The target is a bacterial RelE/ParE family toxin from a type II toxin-antitoxin system.

Target sequence: MIKFEVVLQTQPKKYYQKVDSKTAKTLEKCFGDLEDNPFYKPGKIKRMKGRVKLFRYTLNGLRVVYEVSVENKKVGVLLIGPRGDIYKKI

Starting antibody Fv, with heavy (HC) and light (LC) chains each numbered sequentially: VH: QVHLVQSGSELKKPGASVKVSCKASGYVSRIPSIKWVRQAPGQGLEWMGWIYTKDGQTAYAQGFTGRFVFSLDTSVDTAFLEISSLKTEDTGIYYCATNVEDEDDENPFSAEYTDVWGRGTLVTVSS VL: QSVLTQPPSASGTPGQSVNISCSGSSSDIGDNYVYWYQQLPGTAPKLLIYRDDNRPSGVPDRFSGSKSDTSASLAISGLRSEDEADYYCATIVQEKMAELFGGGTKLTVL

Backbone model:
């Protein structure tokens, strides 16, 4: 089974460092899910519309926006934030 | 800069085996995977699969899950393609290739995307 | 089963424009990034367009890419004799962990 390496960019790193411990644990579960399968998790993962081929993982009013590089075996987490605001930065 | 140097042409009989090498040089730490692409005479490009350089995991295209084996020797920065039980329809040019991205933590969407290909190895299988 | 369909040939005269098409399913094209490769006679392929419409350094801006849900197009303007080559579209089909090439288009410059 191929496992992906999850890499956080600057904004997600800072966001993850600032959240409370309960939210941090929820994010850690998200990252584990992405390591195992970044393409499919019912009710949580969806493709985003747009030129840039992004995915979103939804958890408790937050969204984690990421891209996948199959050739690099990496998941690049680009943004974490409340629904609505985070898409303006893409 | 990254370069891929492939081994020379091979002339084989049906039933034999061949092992093609693909030696990486330059900034080899920036090579996340090596893909293999076959081109039969007068035909198009055919993706055979990838091997990931960090852990040696492989993904093979459908139709290449049997007689075709990718491997790595990280001590000499070389990827290998081995084809067993050669058939005449295995005749063609075998390319190794990779994509190298710039390291830019600040701008992941603007990272340069550079491809690198070996020159190809001709494998001829005839009785 | 997954196939990217290209016309087997295309032609143009120097100075003109040509478009090379690449057709497939939405799951092969629209859901993924499209790449274009140029293969000059007797040489390895060279990346021409990546992620639908971006050019690597050193590729002239007369080469451009565009995409819809089920097709992609490589446009070459200001056609030159050195553009005579084979051109391949490709996708990296992320959910399949696979790359898929089109059949190729031989461009002749007359």
């Amino acid at each position: 089974m191929i496992k992906f390496e999850v890499v956080l960019q600057t904004q997600p790193k800072k966001y993850y460092q600032k959240v409370d411990s309960k939210t941090a644990k929820t994010l850690e579960k998200c990252f584990g899910d992405l390591e195992d399968n970044p393409f499919y998790k019912p009710g949580k993962i969806k493709r985003m519309k747009g030129r840039v081929k992004l995915f979103r993982y939804t958890l408790n009013g937050l969204r984690v926006v990421y891209e996948v590089s199959v050739e690099n075996k990496k998941v690049g987490v680009l943004l974490i934030g409340p629904r609505g605001d985070i898409y303006k930065k893409i | 800069q990254v370069h891929l140097v492939q081994s020379g042409s091979e002339l084989k009989k049906p039933g034999a085996s061949v092992k093609v090498s693909c030696k990486a040089s330059g900034y080899v730490s920036r090579i996340p995977s090596i893909k293999w692409v076959r081109q039969a005479p007068g035909q198009g490009l055919e993706w055979m699969g990838w091997i990931y350089t960090k852990d040696g995991q492989t993904a093979y295209a459908q139709g290449f899950t049997g007689r075709f084996v990718f491997s790595l020797d990280t001590s000499v920065d070389t990827a290998f393609l081995e084809i067993s039980s050669l058939k005449t329809e295995d005749t063609g040019i075998y390319y190794c290739a990779t994509n190298v991205e710039d390291e830019d933590d600040e701008n992941p969407f603007s990272a340069e995307y550079t491809d690198v290909w070996g020159r190809g190895t001709l494998v001829t299988v005839s009785s | 089963q997954s196939v990217l369909t290209q016309p087997p040939s295309a032609s143009g005269t120097p100075g003109q424009s040509v478009n090379i098409s690449c057709s497939g399913s939405s799951s092969d094209i629209g859901d993924n990034y499209v790449y274009w490769y140029q293969q000059l006679p007797g040489t390895a392929p060279k990346l021409l367009i990546y992620r639908d419409d971006n050019r690597p350094s050193g590729v002239p801006d007369r080469f451009s890419g565009s995409k819809s849900d089920t097709s992609a197009s490589l446009a070459i303007s200001g056609l030159r004799s050195e553009d005579e080559a084979d051109y391949y579209c490709a996708t990296i089909v992320q959910e399949k962990m696979a790359e898929l090439f089109g059949g190729g288009t031989k461009l002749t410059v007359l």

All structures and binding outcomes here are computed, not measured.

The first variant is HC Y113H + LC M97I. HC Tyr113, in CDR-H3, hydrogen-bonds to target Glu71, while LC Met97, in CDR-L3, lies against target Ile2, Phe4, Phe39 and Val70. In a word, the prediction is better. HC His113 only grazes Glu71, and LC Ile97 keeps all its partners except Phe39. A branched, less flexible side chain may suit this hydrophobic patch, but the contacts show no obvious gain and neither mutation is tested alone. The pair becomes the incumbent, the design that subsequent mutations build on and are compared with.

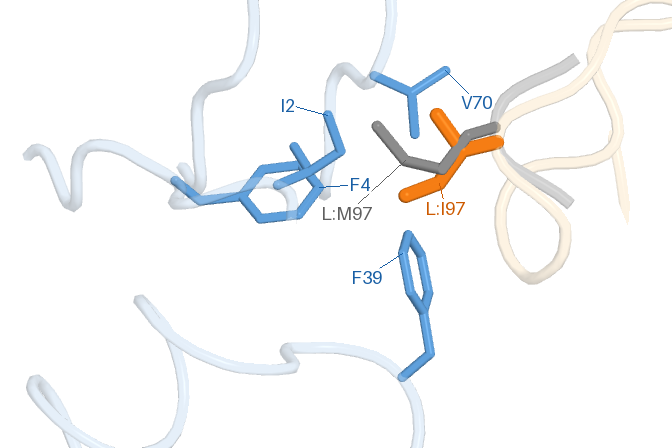
LC M97I beside target Ile2, Phe4, Phe39 and Val70, with the old side chain gray, the new one orange and target residues blue. Each close-up shows one of several predicted models, with close polar atoms joined by dashes; the text goes by what most predictions agree on, which may be fewer bonds.

Next is HC S33G + LC D31Y. HC Ser33, in CDR-H1, hydrogen-bonds to the backbone of target Glu71. LC Asp31, in CDR-L1, holds target Arg47 through a salt bridge and a backbone hydrogen bond. The resulting complex is predicted to be far looser than the incumbent's, and it cannot be modelled reliably. Removing both the hydroxyl and the negative charge plausibly costs polar anchors on both chains.

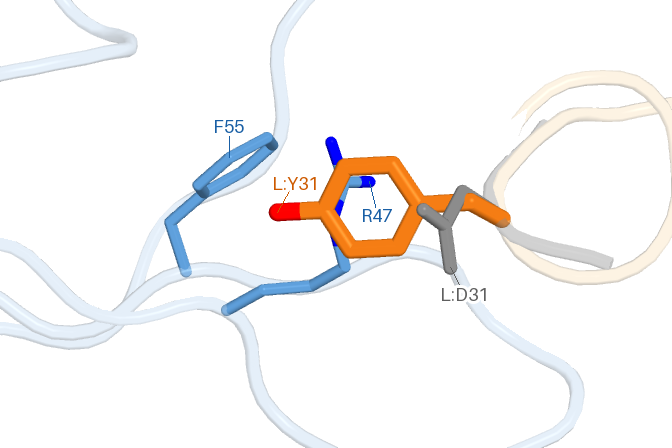
LC D31Y, overlaid on the incumbent's pose, with target Arg47 and Phe55.

HC N107L + LC I92Y alters a CDR-H3 asparagine that hydrogen-bonds to target Gln9 and a CDR-L3 isoleucine that brushes target Val70 and Glu71. The computed outcome for binding is a steep decline, with no dependable structure to inspect. Leucine cannot make the side-chain hydrogen bond, and tyrosine may be too large for its site, but either explanation is conjecture.

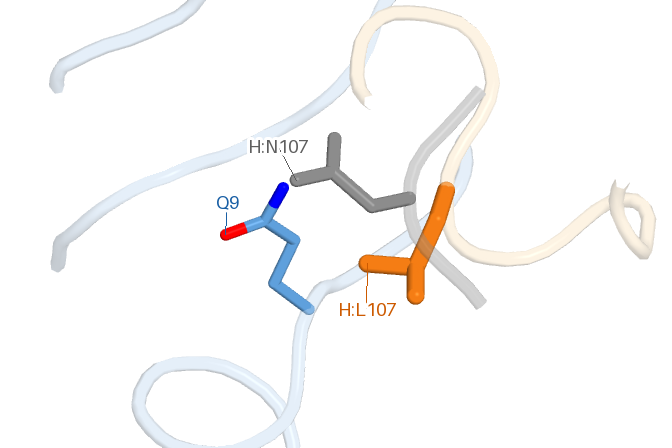
HC N107L next to target Gln9.

HC S33F puts an aromatic ring in place of the serine bonded to the backbone of target Glu71. With it, the binder is predicted to underperform the incumbent. HC Phe33 rests against Glu71 without the hydrogen bond. Contacts also shift elsewhere: LC Tyr33 gains a bond to target Glu67, while HC Lys54 loses a salt bridge to target Glu5. Added bulk seems a poor substitute for a small, well-placed hydroxyl.

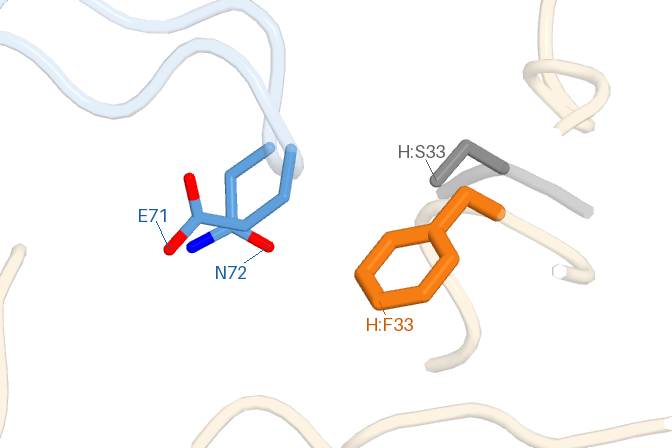
HC S33F with target Glu71 and Asn72.

LC Y33I replaces a CDR-L1 tyrosine that lies along target Lys53 and hydrogen-bonds to its backbone. Relative to the incumbent, this variant is expected to bind far worse. LC Ile33 scarcely reaches the lysine, and HC Glu101 loses its salt bridge to target Lys74, although LC Tyr35 picks up a bond to target Glu71. Isoleucine probably lacks both the reach and the polar tip this site calls for.

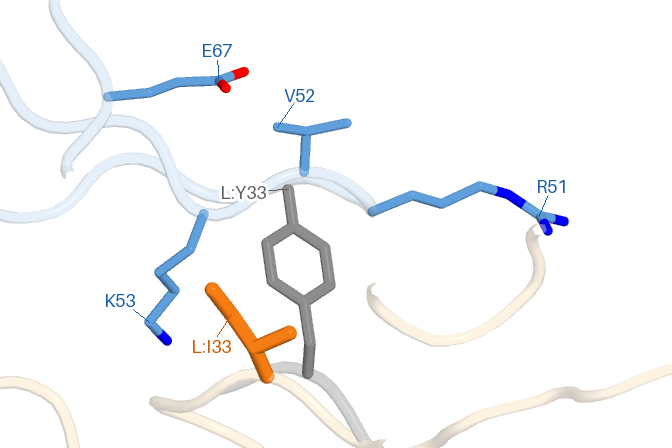
LC Y33I among target Arg51, Val52, Lys53 and Glu67.

HC N107I + LC Y33N changes the residues that hydrogen-bond to target Gln9 and Lys53, respectively. Of note, the pair weakens predicted affinity. HC Ile107 finds target Leu78, but LC Asn33 makes only glancing contact with Lys53. LC Asp52 gains a salt bridge to that lysine, while the backbones of LC Gly30 and Asp31 let go of target Lys53 and Arg47. The tyrosine may help seat its whole loop, though the HC mutation clouds that reading.

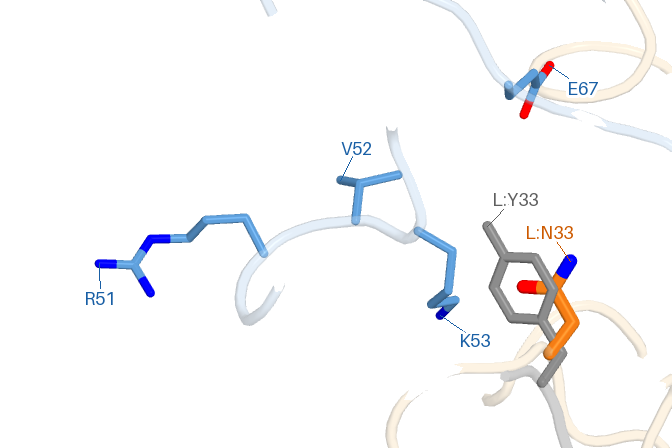
LC Y33N with target Arg51, Val52, Lys53 and Glu67.

HC F109L + LC Y33R again replaces the tyrosine on target Lys53, along with a CDR-H3 phenylalanine that covers target strand residues Glu67, Val68, Ser69, Val75 and Gly76. In short, the prediction is much worse. HC Leu109 contacts a smaller patch of target Glu67, Lys74 and Gly76. LC Arg33 leaves Lys53 for a salt bridge with target Glu67 and a bond to the Val68 backbone. The new charge pair apparently cannot make up for what the two rings supply.

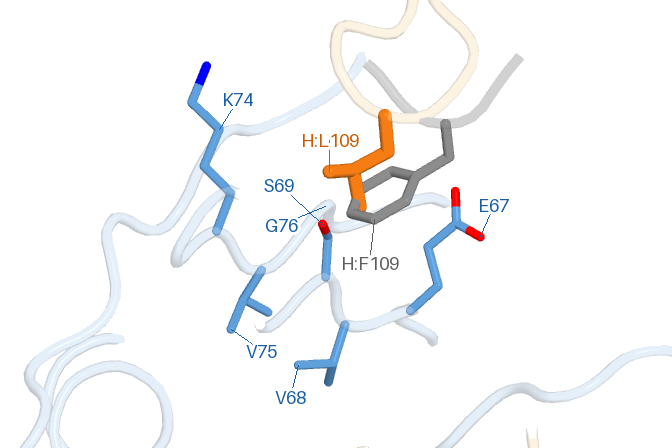
HC F109L over target Glu67, Val68, Ser69, Lys74, Val75 and Gly76.

HC P108S changes a CDR-H3 proline that only skims target Gln9 and Asn72. The modelled complex is likely much looser than with the incumbent, and its geometry is uncertain. Such light contacts do not explain so large a loss. One possibility is that a small polar residue supports the loop less well than a nonpolar one.

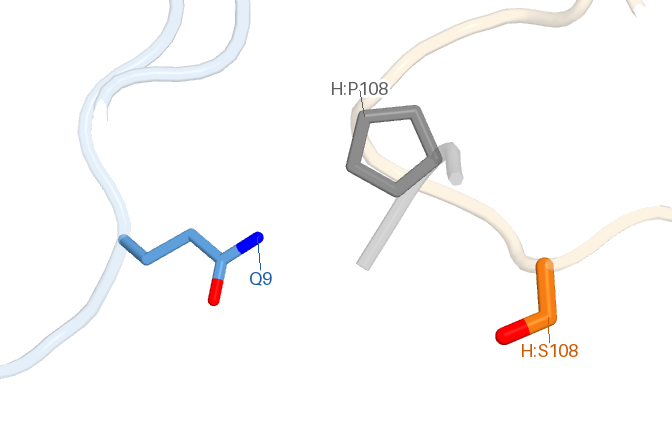
HC P108S, superimposed on the incumbent's pose, near target Gln9.

HC P32E + HC S33A changes neighbors in CDR-H1: the proline resting on target Asn72 and the serine bonded to target Glu71. The result is a large drop in predicted binding. HC Glu32 still meets Asn72, but HC Ala33 hardly contacts Glu71, and HC Gln57 loses its bonds to target Met1 and Lys73. The missing hydroxyl is a likely contributor, as with glycine and phenylalanine here, though a new acid near Glu71 could also hurt.

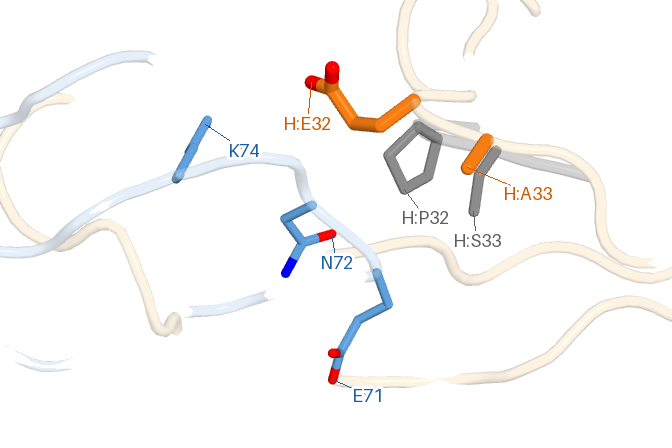
HC P32E + HC S33A with target Glu71, Asn72 and Lys74.

LC Q94L replaces a CDR-L3 glutamine that sits against target Phe39 and Val70 and hydrogen-bonds to the Val68 backbone. With leucine in place, the binder is predicted to outperform the incumbent. LC Leu94 gives up the bond, keeps Phe39 and Val70, and adds target Phe55, while LC Ile97 now reaches Phe39. This aromatic patch seems to reward nonpolar contact more than the amide's hydrogen bond. The mutation is carried forward.

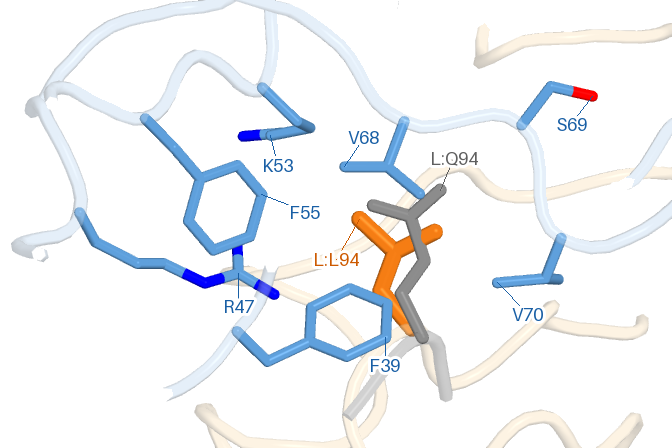
LC Q94L amid target Phe39, Phe55, Val68, Val70 and their neighbors.

LC Y33F + LC L94A removes the hydroxyl from the tyrosine on target Lys53 and shortens the leucine on target Phe39, Phe55 and Val70. Against the new incumbent, it is expected to bind far worse. LC Phe33 stays on the lysine without the backbone bond, and LC Ala94 reaches only Phe39. The salt bridge from LC Asp53 to target Arg51 also disappears. Each mutation gives up contacts, so both may contribute.

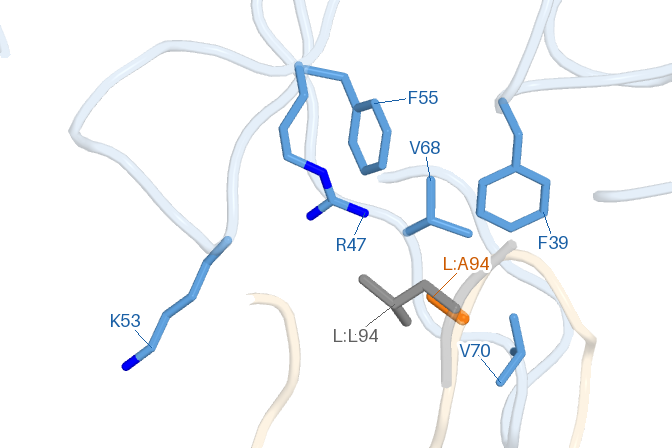
LC L94A with target Phe39, Phe55, Val70 and nearby residues.

HC E101P + HC P108L reworks CDR-H3, where the glutamate now only brushes target Asn72 and Lys74 and the proline leans on Lys74. The point to note is that predicted affinity improves. HC Pro101 grazes Asn72, HC Leu108 stays on Lys74, and HC Asn107 loses its bond to target Gln9, so the contacts do not account for the gain. Moving the proline may favor a useful loop shape while leucine keeps HC position 108 nonpolar. Both mutations join the incumbent.

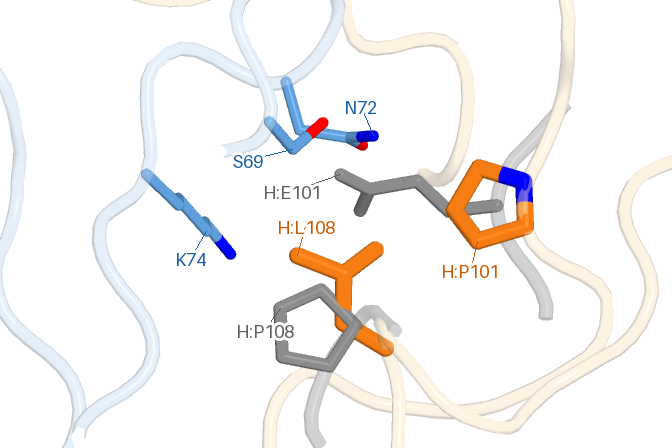
HC E101P + HC P108L beside target Ser69, Asn72 and Lys74.

HC P32A changes the proline on target Asn72, this time leaving HC Ser33 intact. Summed up in a word, the prediction is neutral. HC Ala32 keeps the same contact, which suggests that a small side chain suffices and the proline ring is dispensable. The incumbent stays as it is.

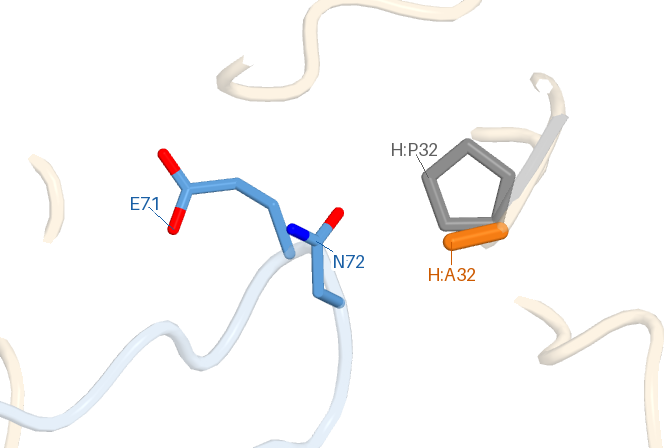
HC P32A with target Glu71 and Asn72.

HC Y52Q replaces a CDR-H2 tyrosine that nestles among target Ile2, Val70, Glu71 and Lys73 and hydrogen-bonds to the Val70 backbone. This complex is computed to be far looser than the incumbent's, and no trustworthy binding arrangement emerges. Glutamine can form hydrogen bonds, but it presumably cannot reproduce the broad, rigid surface that positions the tyrosine's hydroxyl.

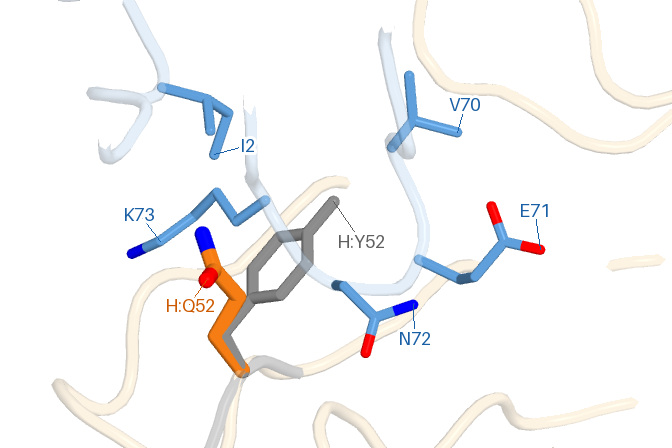
HC Y52Q, placed on the incumbent's pose, with target Ile2, Val70, Glu71, Asn72 and Lys73.

LC N32F + LC L94M changes a CDR-L1 asparagine that hydrogen-bonds to target Arg47 and the leucine on target Phe39, Phe55 and Val70. The predicted effect on binding is a decline. LC Phe32 lies against the arginine without bonding to it, while LC Met94 keeps the leucine's partners. The lost hydrogen bond is the more visible suspect, but methionine's flexibility could carry its own cost.

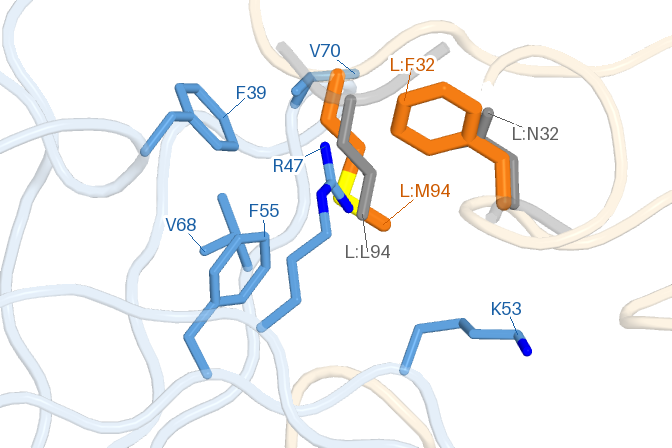
LC N32F + LC L94M with target Phe39, Arg47, Phe55, Val70 and their neighbors.

LC Y33W puts a larger aromatic group in place of the tyrosine that flanks target Lys53 and bonds to its backbone. With tryptophan there, the binder is expected to underperform the incumbent. LC Trp33 keeps the packing but not the hydrogen bond. Every replacement tried at this position loses that bond, which suggests the site needs ring and hydroxyl together.

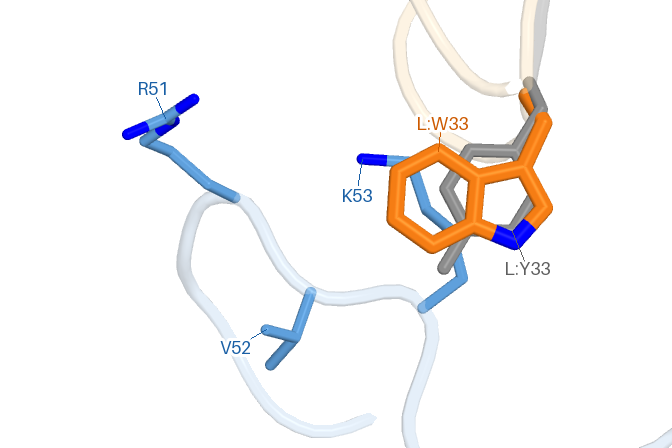
LC Y33W near target Arg51, Val52 and Lys53.

The best design overall carries HC E101P + HC P108L + HC Y113H + LC Q94L + LC M97I. It is predicted to bind far better than the starting antibody, and its interface is modelled with confidence.

Final sequence: VH: QVHLVQSGSELKKPGASVKVSCKASGYVSRIPSIKWVRQAPGQGLEWMGWIYTKDGQTAYAQGFTGRFVFSLDTSVDTAFLEISSLKTEDTGIYYCATNVPDEDDENLFSAEHTDVWGRGTLVTVSS VL: QSVLTQPPSASGTPGQSVNISCSGSSSDIGDNYVYWYQQLPGTAPKLLIYRDDNRPSGVPDRFSGSKSDTSASLAISGLRSEDEADYYCATIVLEKIAELFGGGTKLTVL

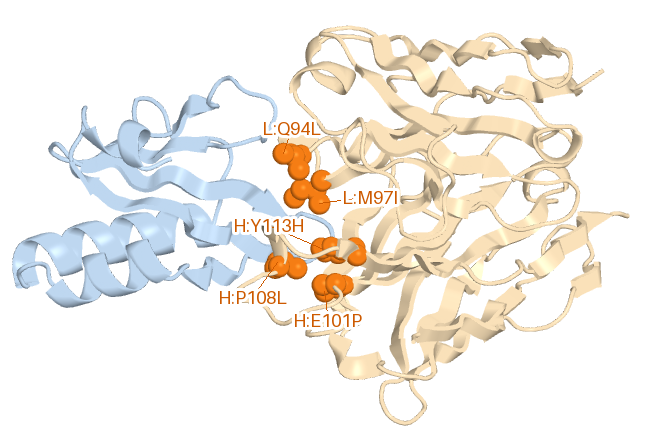
The whole final complex, with the target pale blue, the binder pale orange and side chains that differ from the start as orange spheres.

The predictions favor a binder that covers the target's hydrophobic patch of Ile2, Phe4, Phe39, Phe55 and Val70 with branched nonpolar side chains. Leucine at LC 94 has the clearest support, while isoleucine at LC 97 improves the design only as part of a pair. They also favor tyrosines at HC 52 and LC 33, each combining ring packing with a hydrogen bond to the target backbone, at Val70 and Lys53 respectively. HC 33 appears to need a small hydroxyl for the backbone of target Glu71.

On the weaker evidence of paired mutations, it is worth keeping HC Phe109 across the target's strands and LC Asp31 and Asn32 beside target Arg47. HC Trp50 and the salt bridges from HC Lys54, Asp55 and Glu106 and LC Asp53 and Glu95 also belong to the modelled interface, but remain untested. There is room for change at HC 32, which accepts alanine, and in CDR-H3, where HC Pro101 and Leu108 are favored together.

The predictions argue against serine at HC 108, bulk at HC 33, and replacing either key tyrosine. Trading a hydrogen bond for nonpolar contact pays at LC 94, where the surroundings are hydrophobic, but is best avoided at HC 33 and LC 33, where the target's backbone appears to want a polar partner.